Researcher: How does a nanobody grip a helical surface where charged and greasy side chains lie side by side? This site, on a putative pterin-4-alpha-carbinolamine dehydratase from Actinomycetes, mixes acidic, basic and hydrophobic residues, and burying a charge without a partner is costly.

The target sequence is: MAERITPEEFTQSDGVGDWTAEATSAHAVFATGSFAAGVELVNEIGILADDANHHPDVLLTYPTVTVTLSTHEVDGLSERDVDMARRISKAAKVLGITAGG

The starting nanobody is: QVQLVESGGGLVQAGGSLRLSCAASGLTVSTANMAWFRRAPGKEREFVAAIRKDDDRAYYADSVKGRFTISRDHAKNTVSLQMNSLRPEDTAVYYCAANSRGLAAYVDQNDGSVYWGQGTRVTVSA

Backbone model:
């Protein structure tokens, strides 16, 4: 059962430092540096999203992967976005990919 | 039945080297994502290194990059961690892990698709 949180509540959560919260969404830009590294990150995000049954929007470009999270059921952000943001940032870190585009 | 057995731990002076080994049975190391994790006293298990299935692409935690090297030996069905320039903060129990899904499976250490070894203790004295 998801309940809406504010962008401030999102930002104050542990482990989301890579992410920028907006009124109804949060996003991160991962500096992948090559299309192949981006494909690798996108594949890992897919695993996380299906495991959590919570799916971000993902934009793959040559130098970056941009990930946008929101919870449509609440027209905004929820703790599910916080949890997914943490997991995606940890996966990027395992792959040696830093945030910042 | 999958089993992962670590060996090679011990006591070493700071600046020294150790080589850990993980012997696998019930799975083939070349077709699994193999990894090393470590747990220091009073801390949570943390990622150290991984080697991707089907190739030898390796990934490292920032704290060990340049000092540790993960590798696999297909003939012996083992994965190794060469640890150089050891520091007291490397003191931990080191665990071998395996999974066939992806590196994302290691993000949640309670993921049921990950096999874990029993661990080998490494102590680095000042």
């Amino acid at each position: 059962m998801a309940e809406r949180i504010t962008p401030e509540e999102f930002t104050q959560s542990d482990g989301v430092g890579d992410w920028t919260a907006e009124a109804t969404s949060a996003h991160a830009v991962f500096a992948t540096g090559s299309f192949a590294a981006g494909v690798e990150l996108v594949n890992e995000i897919g695993i996380l999203a299906d495991d959590a049954n919570h799916h971000p929007d993902v934009l793959l470009t040559y130098p970056t992967v941009t990930v946008t999270l929101s919870t449509h059921e609440v027209d905004g952000l929820s703790e599910r976005d916080v949890d997914m943001a943490r997991r995606i940032s940890k996966a990027a870190k395992v792959l040696g990919i830093t945030a910042g585009g | 039945q999958v089993q992962l057995v670590e060996s090679g731990g011990g006591l070493v002076q700071a600046g020294g080297s150790l080589r850990l080994s993980c012997a696998a049975s019930g799975l083939t190391v070349s077709t699994a994502n193999m990894a090393w994790f470590r747990r220091a006293p009073g801390k949570e298990r943390e990622f150290v290194a991984a080697i991707r299935k089907d190739d030898d692409r390796a990934y490292y935690a920032d704290s060990v990059k340049g000092r540790f090297t993960i590798s696999r030996d297909h003939a012996k069905n083992t994965v190794s961690l060469q640890m150089n320039s050891l520091r007291p903060e490397d003191t931990a129990v080191y665990y071998c892990a395996a999974n066939s899904r992806g590196l994302a499976a290691y993000v949640d250490q309670n993921d049921g698709s990950v096999y874990w070894g029993q661990g080998t203790r490494v102590t680095v004295s000042a």

Modeller: The structures and binding effects here are all computed, not measured. Numbering runs sequentially along each chain, without an antibody scheme. The target's helices present acidic Glu40, Glu44 and Asp51, basic Arg87 and Lys90, and nonpolar Ile47, Leu48, Ala91, Val94 and Leu95. Each variant is built on, and compared with, the best design so far, called the baseline.

Researcher: What happens with R57H, Y59E, G102R and A104Y in the binder?

Modeller: In CDR2, Arg57 forms a salt bridge with target Glu40, while Tyr59 hydrogen-bonds to that glutamate and rests against it and Leu95. In CDR3, Gly102 grazes target Glu44 and Ile47, and Ala104 makes a backbone hydrogen bond to Glu44 while nestling against Glu44, Ile47 and Leu48. The variant scores far below the baseline. It has no reliable bound pose, so lost pairing with Glu40 and crowding in CDR3 are only plausible causes.

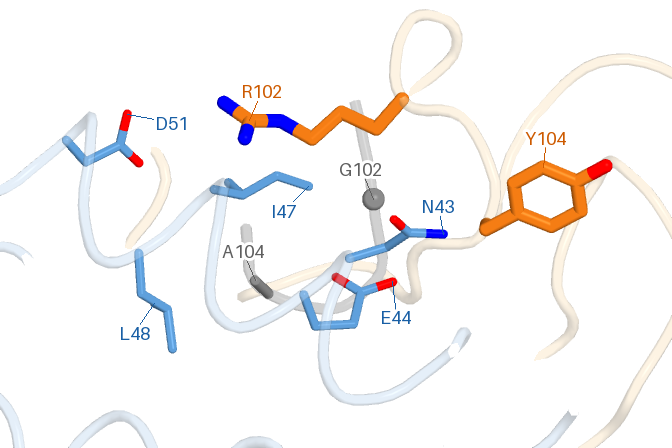
Binder substitutions A104Y and G102R, laid onto the earlier pose near target Glu44, Ile47 and Leu48, with old side chains gray, new ones orange and target residues blue. These views use one predicted model apiece and draw its polar contacts as dashes; some don't hold up in repeat predictions, and the text doesn't count them.

Researcher: What about Y59N, V107W, D108E and D111R?

Modeller: Binder Tyr59 lies against target Glu40 and Leu95, and binder Val107 against Arg87, Lys90 and Ala91. The binder's Asp108 pairs with target Arg87, and its Asp111 sits near the like-charged target Asp51. The set is predicted to weaken binding greatly, and its placement is uncertain. Any relief of repulsion at position 111 may be outweighed by losing the tyrosine or adding a bulky tryptophan.

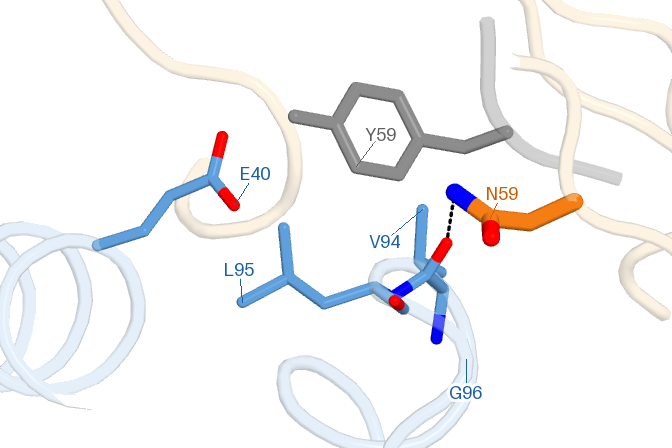
Binder substitution Y59N with target Glu40, Val94 and Leu95.

Researcher: And L103N alone?

Modeller: Leu103, in the binder's CDR3, leans on target Val94 and hydrogen-bonds through its backbone to Glu44. The substitution is computed to be highly unfavorable, leaving no trustworthy pose. Asparagine has the same backbone groups, so the likely problem is a polar amide replacing the hydrocarbon that covers Val94.

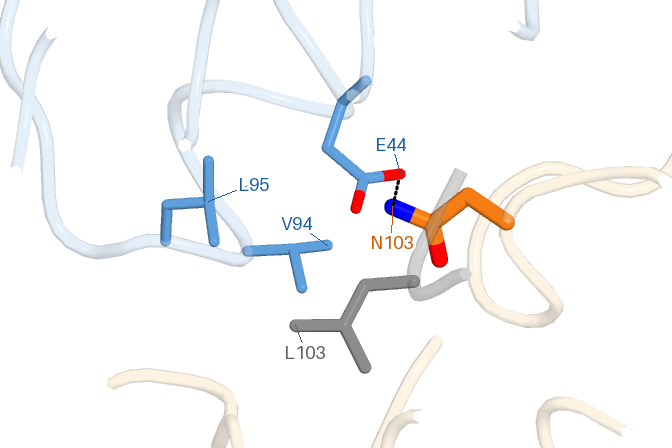
Binder substitution L103N with target Glu44, Val94 and Leu95.

Researcher: How does R52N fare?

Modeller: Binder Arg52, in CDR2, forms a salt bridge with target Glu40. This variant is predicted to bind far more weakly and cannot be placed with confidence. Asparagine is short and neutral, so it probably lacks both the reach and the charge for that pairing.

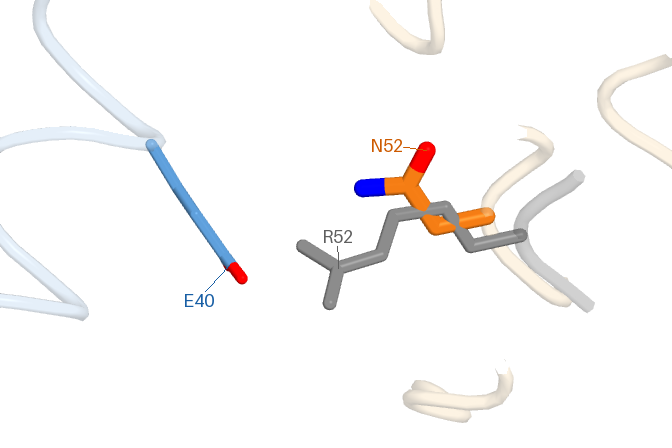
Binder substitution R52N with target Glu40.

Researcher: What do Y59D and A104V do together?

Modeller: Binder Tyr59 contacts target Glu40 and Leu95, while binder Ala104 fits against Glu44, Ile47 and Leu48. The pair is predicted to impair binding severely, with no dependable pose. Aspartate may repel Glu40, and branched valine may crowd the helix, but their effects cannot be separated.

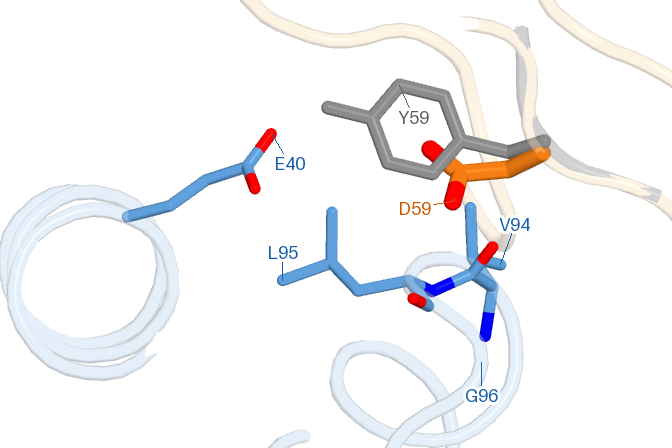
Binder substitution Y59D, laid onto the earlier pose near target Glu40, Val94 and Leu95.

Researcher: What about R57K?

Modeller: Binder Arg57 is salt-bridged to target Glu40. Lysine here is predicted to strengthen binding, so R57K enters the baseline. The salt bridge persists. Lysine's compact charged group may fit better, although the contacts themselves do not explain the gain.

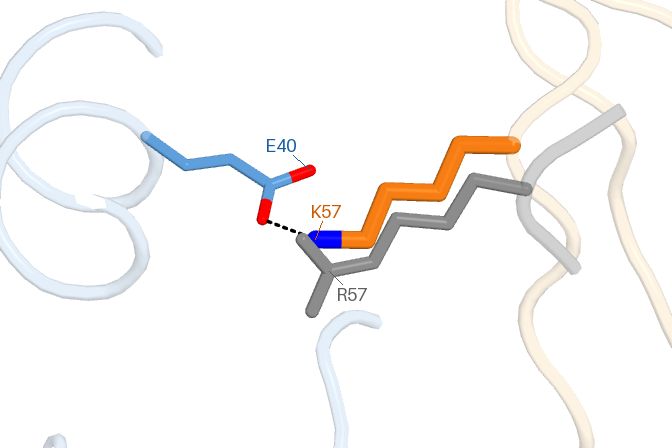
Binder substitution R57K with target Glu40.

Researcher: And D55N with G112P?

Modeller: Neither binder residue, Asp55 in CDR2 or Gly112 in CDR3, steadily touches the target. The variant scores above the baseline, and both substitutions carry forward. The new residues also make no steady contact, but binder Arg52 now lies against target Glu40 and gains a salt bridge to Glu44. Removing a negative charge may suit this acidic patch, and proline may stiffen CDR3, though neither can be credited alone.

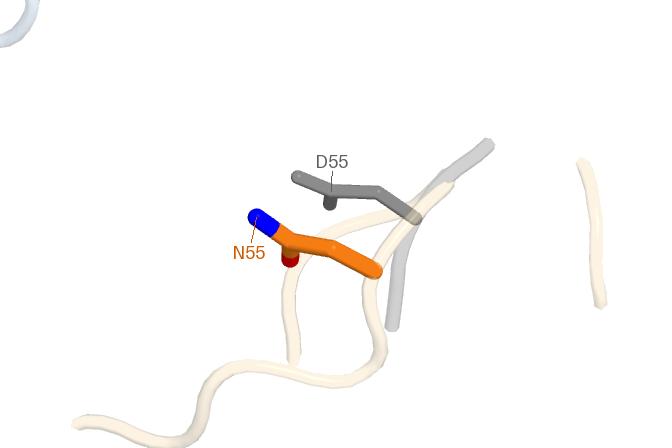
Binder substitution D55N, with no target residue close enough to draw.

Researcher: What does Y59K do?

Modeller: Binder Tyr59 supplies a hydrogen bond to target Glu40 and packing against Glu40 and Leu95. Replacing it is computed to be strongly unfavorable, and no convincing pose emerges. A positive charge near a glutamate looks attractive, but apparently cannot replace the ring and hydroxyl. Their loss would also fit the acidic and neutral replacements in the earlier combinations.

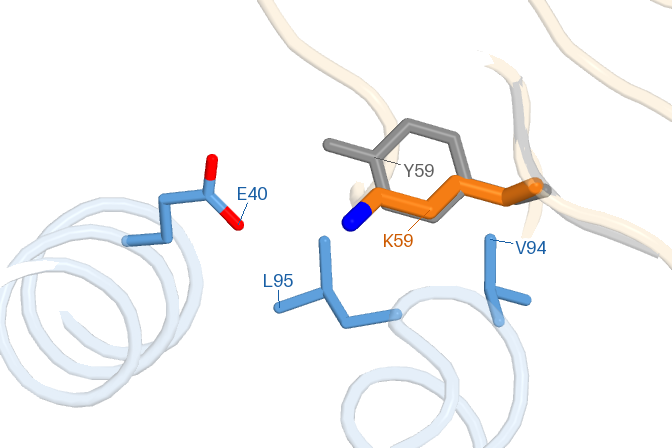
Binder substitution Y59K with target Glu40, Val94 and Leu95.

Researcher: How about V29L?

Modeller: Val29, in the binder's CDR1, has no lasting target contact. The variant scores about level with the baseline and is not kept. Leucine makes no steady contact either, which probably explains the indifference.

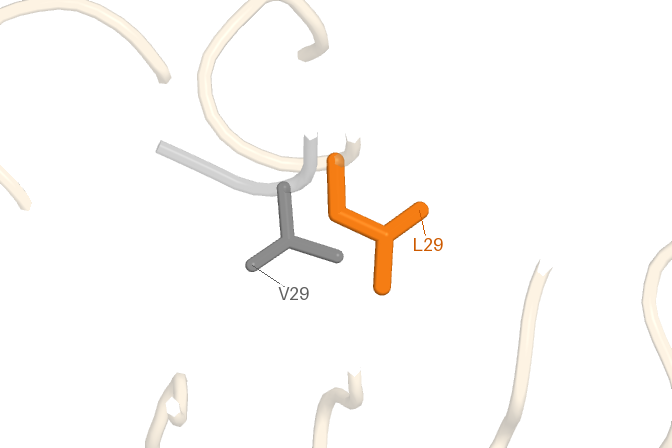
Binder substitution V29L, with no target residue near enough to show.

Researcher: What comes of Y59N with L103H?

Modeller: Binder Tyr59 meets target Glu40 and Leu95, and binder Leu103 meets Val94 and, through its backbone, Glu44. The variant is predicted to bind much more weakly. Its pose is unresolved, but the more polar replacements plausibly cover the neighboring Val94 and Leu95 poorly.

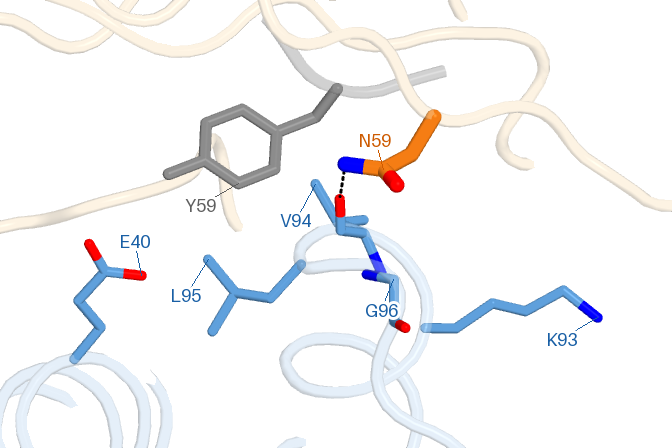
Binder substitution Y59N with target Glu40, Lys93, Val94 and Leu95.

Researcher: And R52Y with Y59D?

Modeller: Binder Arg52 now bridges target Glu40 and Glu44, while binder Tyr59 still engages Glu40 and Leu95. Together the substitutions are predicted to weaken binding sharply, without a reliable pose. Removing a positive charge and adding a negative one beside these glutamates probably compounds the loss of packing.

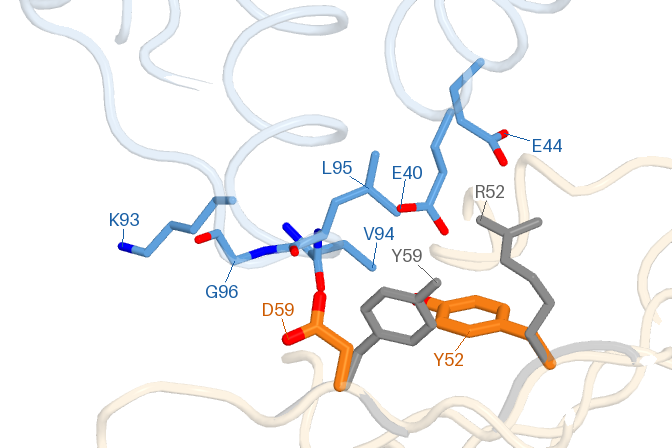
Binder substitutions Y59D and R52Y, laid onto the earlier pose near target Glu40, Glu44, Val94 and Leu95.

Researcher: What about R52K, R101T, V107L and D108Y?

Modeller: The binder's Arg52 pairs with target Glu40 and Glu44, its Arg101 with Asp51, and its Asp108 with Arg87. Its Val107 rests on target Arg87, Lys90 and Ala91. This combination scores far below the baseline, and its contacts cannot be assigned confidently. Threonine and tyrosine give up charges used in salt bridges, a likely cost, but whether lysine or leucine would be tolerated alone stays open.

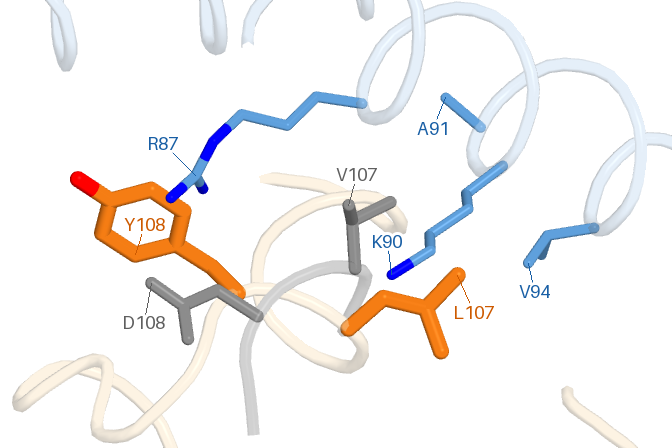
Binder substitutions D108Y and V107L, laid onto the earlier pose near target Arg87, Lys90, Ala91 and Val94.

Researcher: How does T31N fare?

Modeller: Binder Thr31, in CDR1, makes no consistent contact with the target. Predicted binding is essentially unchanged, so the baseline stands. Asparagine likewise finds no steady partner, suggesting that this polar swap matters little to the interface.

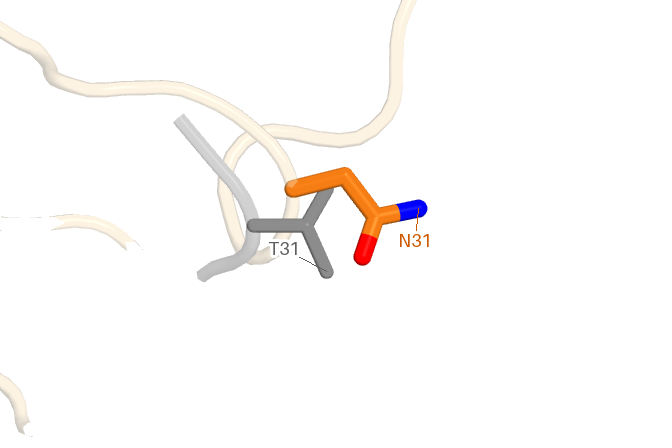
Binder substitution T31N, with no target residue within drawing range.

Researcher: And D54E?

Modeller: Binder Asp54 is in CDR2 but has no stable target contact. The substitution is computed to be roughly neutral and is not adopted. Glutamate keeps the charge, and its extra length evidently brings no lasting contact.

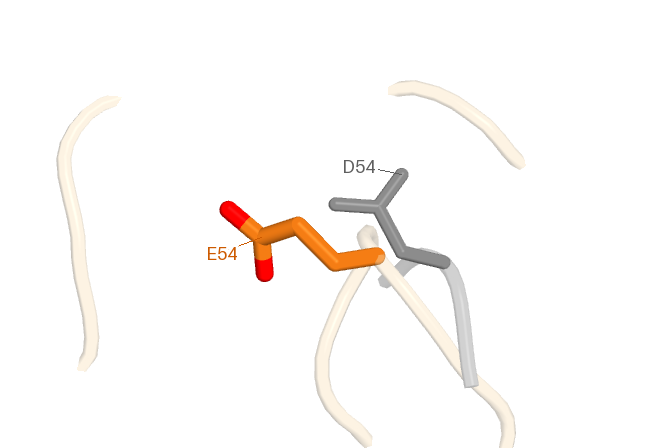
Binder substitution D54E, with no target residue close enough to appear.

Researcher: What happens with T31S, K57R, S100D and P112G?

Modeller: Among these binder residues, only Lys57 steadily engages the target, through its salt bridge to Glu40. The set is predicted to impair binding and is dropped. Arg57 keeps the bridge and the others still lack steady contacts, so the contacts offer no explanation. Undoing R57K and G112P may contribute, as may the added negative charge in CDR3.

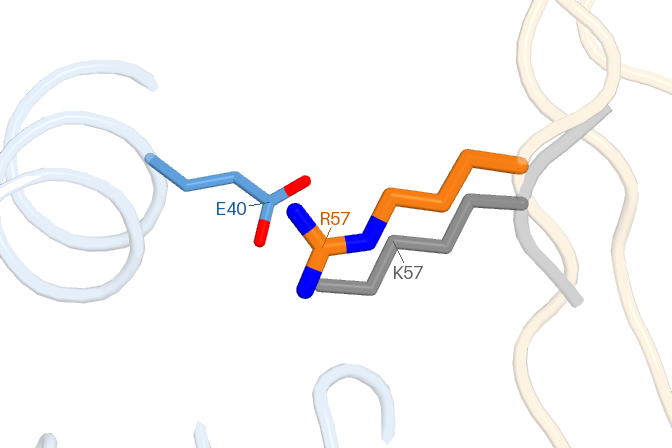
Binder substitution K57R with target Glu40.

Researcher: What about V29L, A58T, A105V and Y106F?

Modeller: Binder Val29 in CDR1, Ala58 in CDR2, and Ala105 and Tyr106 in CDR3 all lack steady target contacts. The combination is predicted to improve binding and becomes the baseline. The new Val105 just brushes target Ile47, while binder Ala104 loses its packing on Ile47 and binder Val107 its packing on Ala91. CDR3 may settle differently, but these contacts do not account for the gain. V29L alone is about neutral, which hints that the other substitutions or their combination matter.

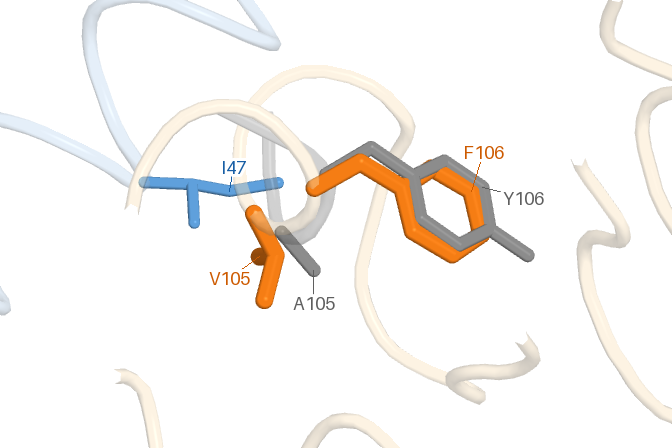
Binder substitutions A105V and Y106F with target Ile47.

Researcher: Which design is best overall?

Modeller: This baseline, which carries V29L, D55N, R57K, A58T, A105V, Y106F and G112P. It is predicted to bind far more tightly than the start, with a confidently modelled interface.

Its sequence is: QVQLVESGGGLVQAGGSLRLSCAASGLTLSTANMAWFRRAPGKEREFVAAIRKDNDKTYYADSVKGRFTISRDHAKNTVSLQMNSLRPEDTAVYYCAANSRGLAVFVDQNDPSVYWGQGTRVTVSA

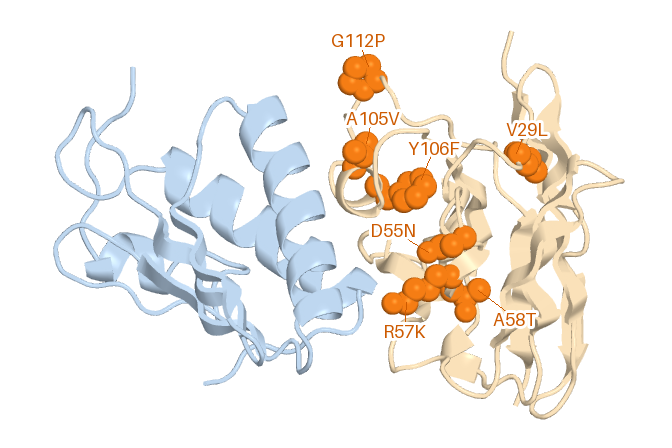
The whole final complex, with the target pale blue, the binder pale orange and side chains that differ from the start as orange spheres.

Researcher: So what does this target want from a binder?

Modeller: The predictions favor positive side chains facing its acidic residues: binder Arg52 at target Glu40 and Glu44, lysine over arginine at binder position 57, and binder Arg101 at Asp51. Binder Asp108 supplies the opposite charge for target Arg87. They also favor hydrophobic cover for target Val94 and Leu95, from the binder's framework Phe47, Leu103 and Tyr59, which also hydrogen-bonds to Glu40. The binder's small Ala104 sits against target Glu44 and Leu48, and its Val107 against Lys90.

The evidence is clearest at binder positions 52, 57, 59 and 103, where single substitutions isolate the effect. The predictions argue against removing the charge at 52, replacing the tyrosine at 59 or making 103 polar, and less certainly against enlarging 104 or 107. They favor preserving this core chemistry while refining it conservatively and varying the loop residues around it.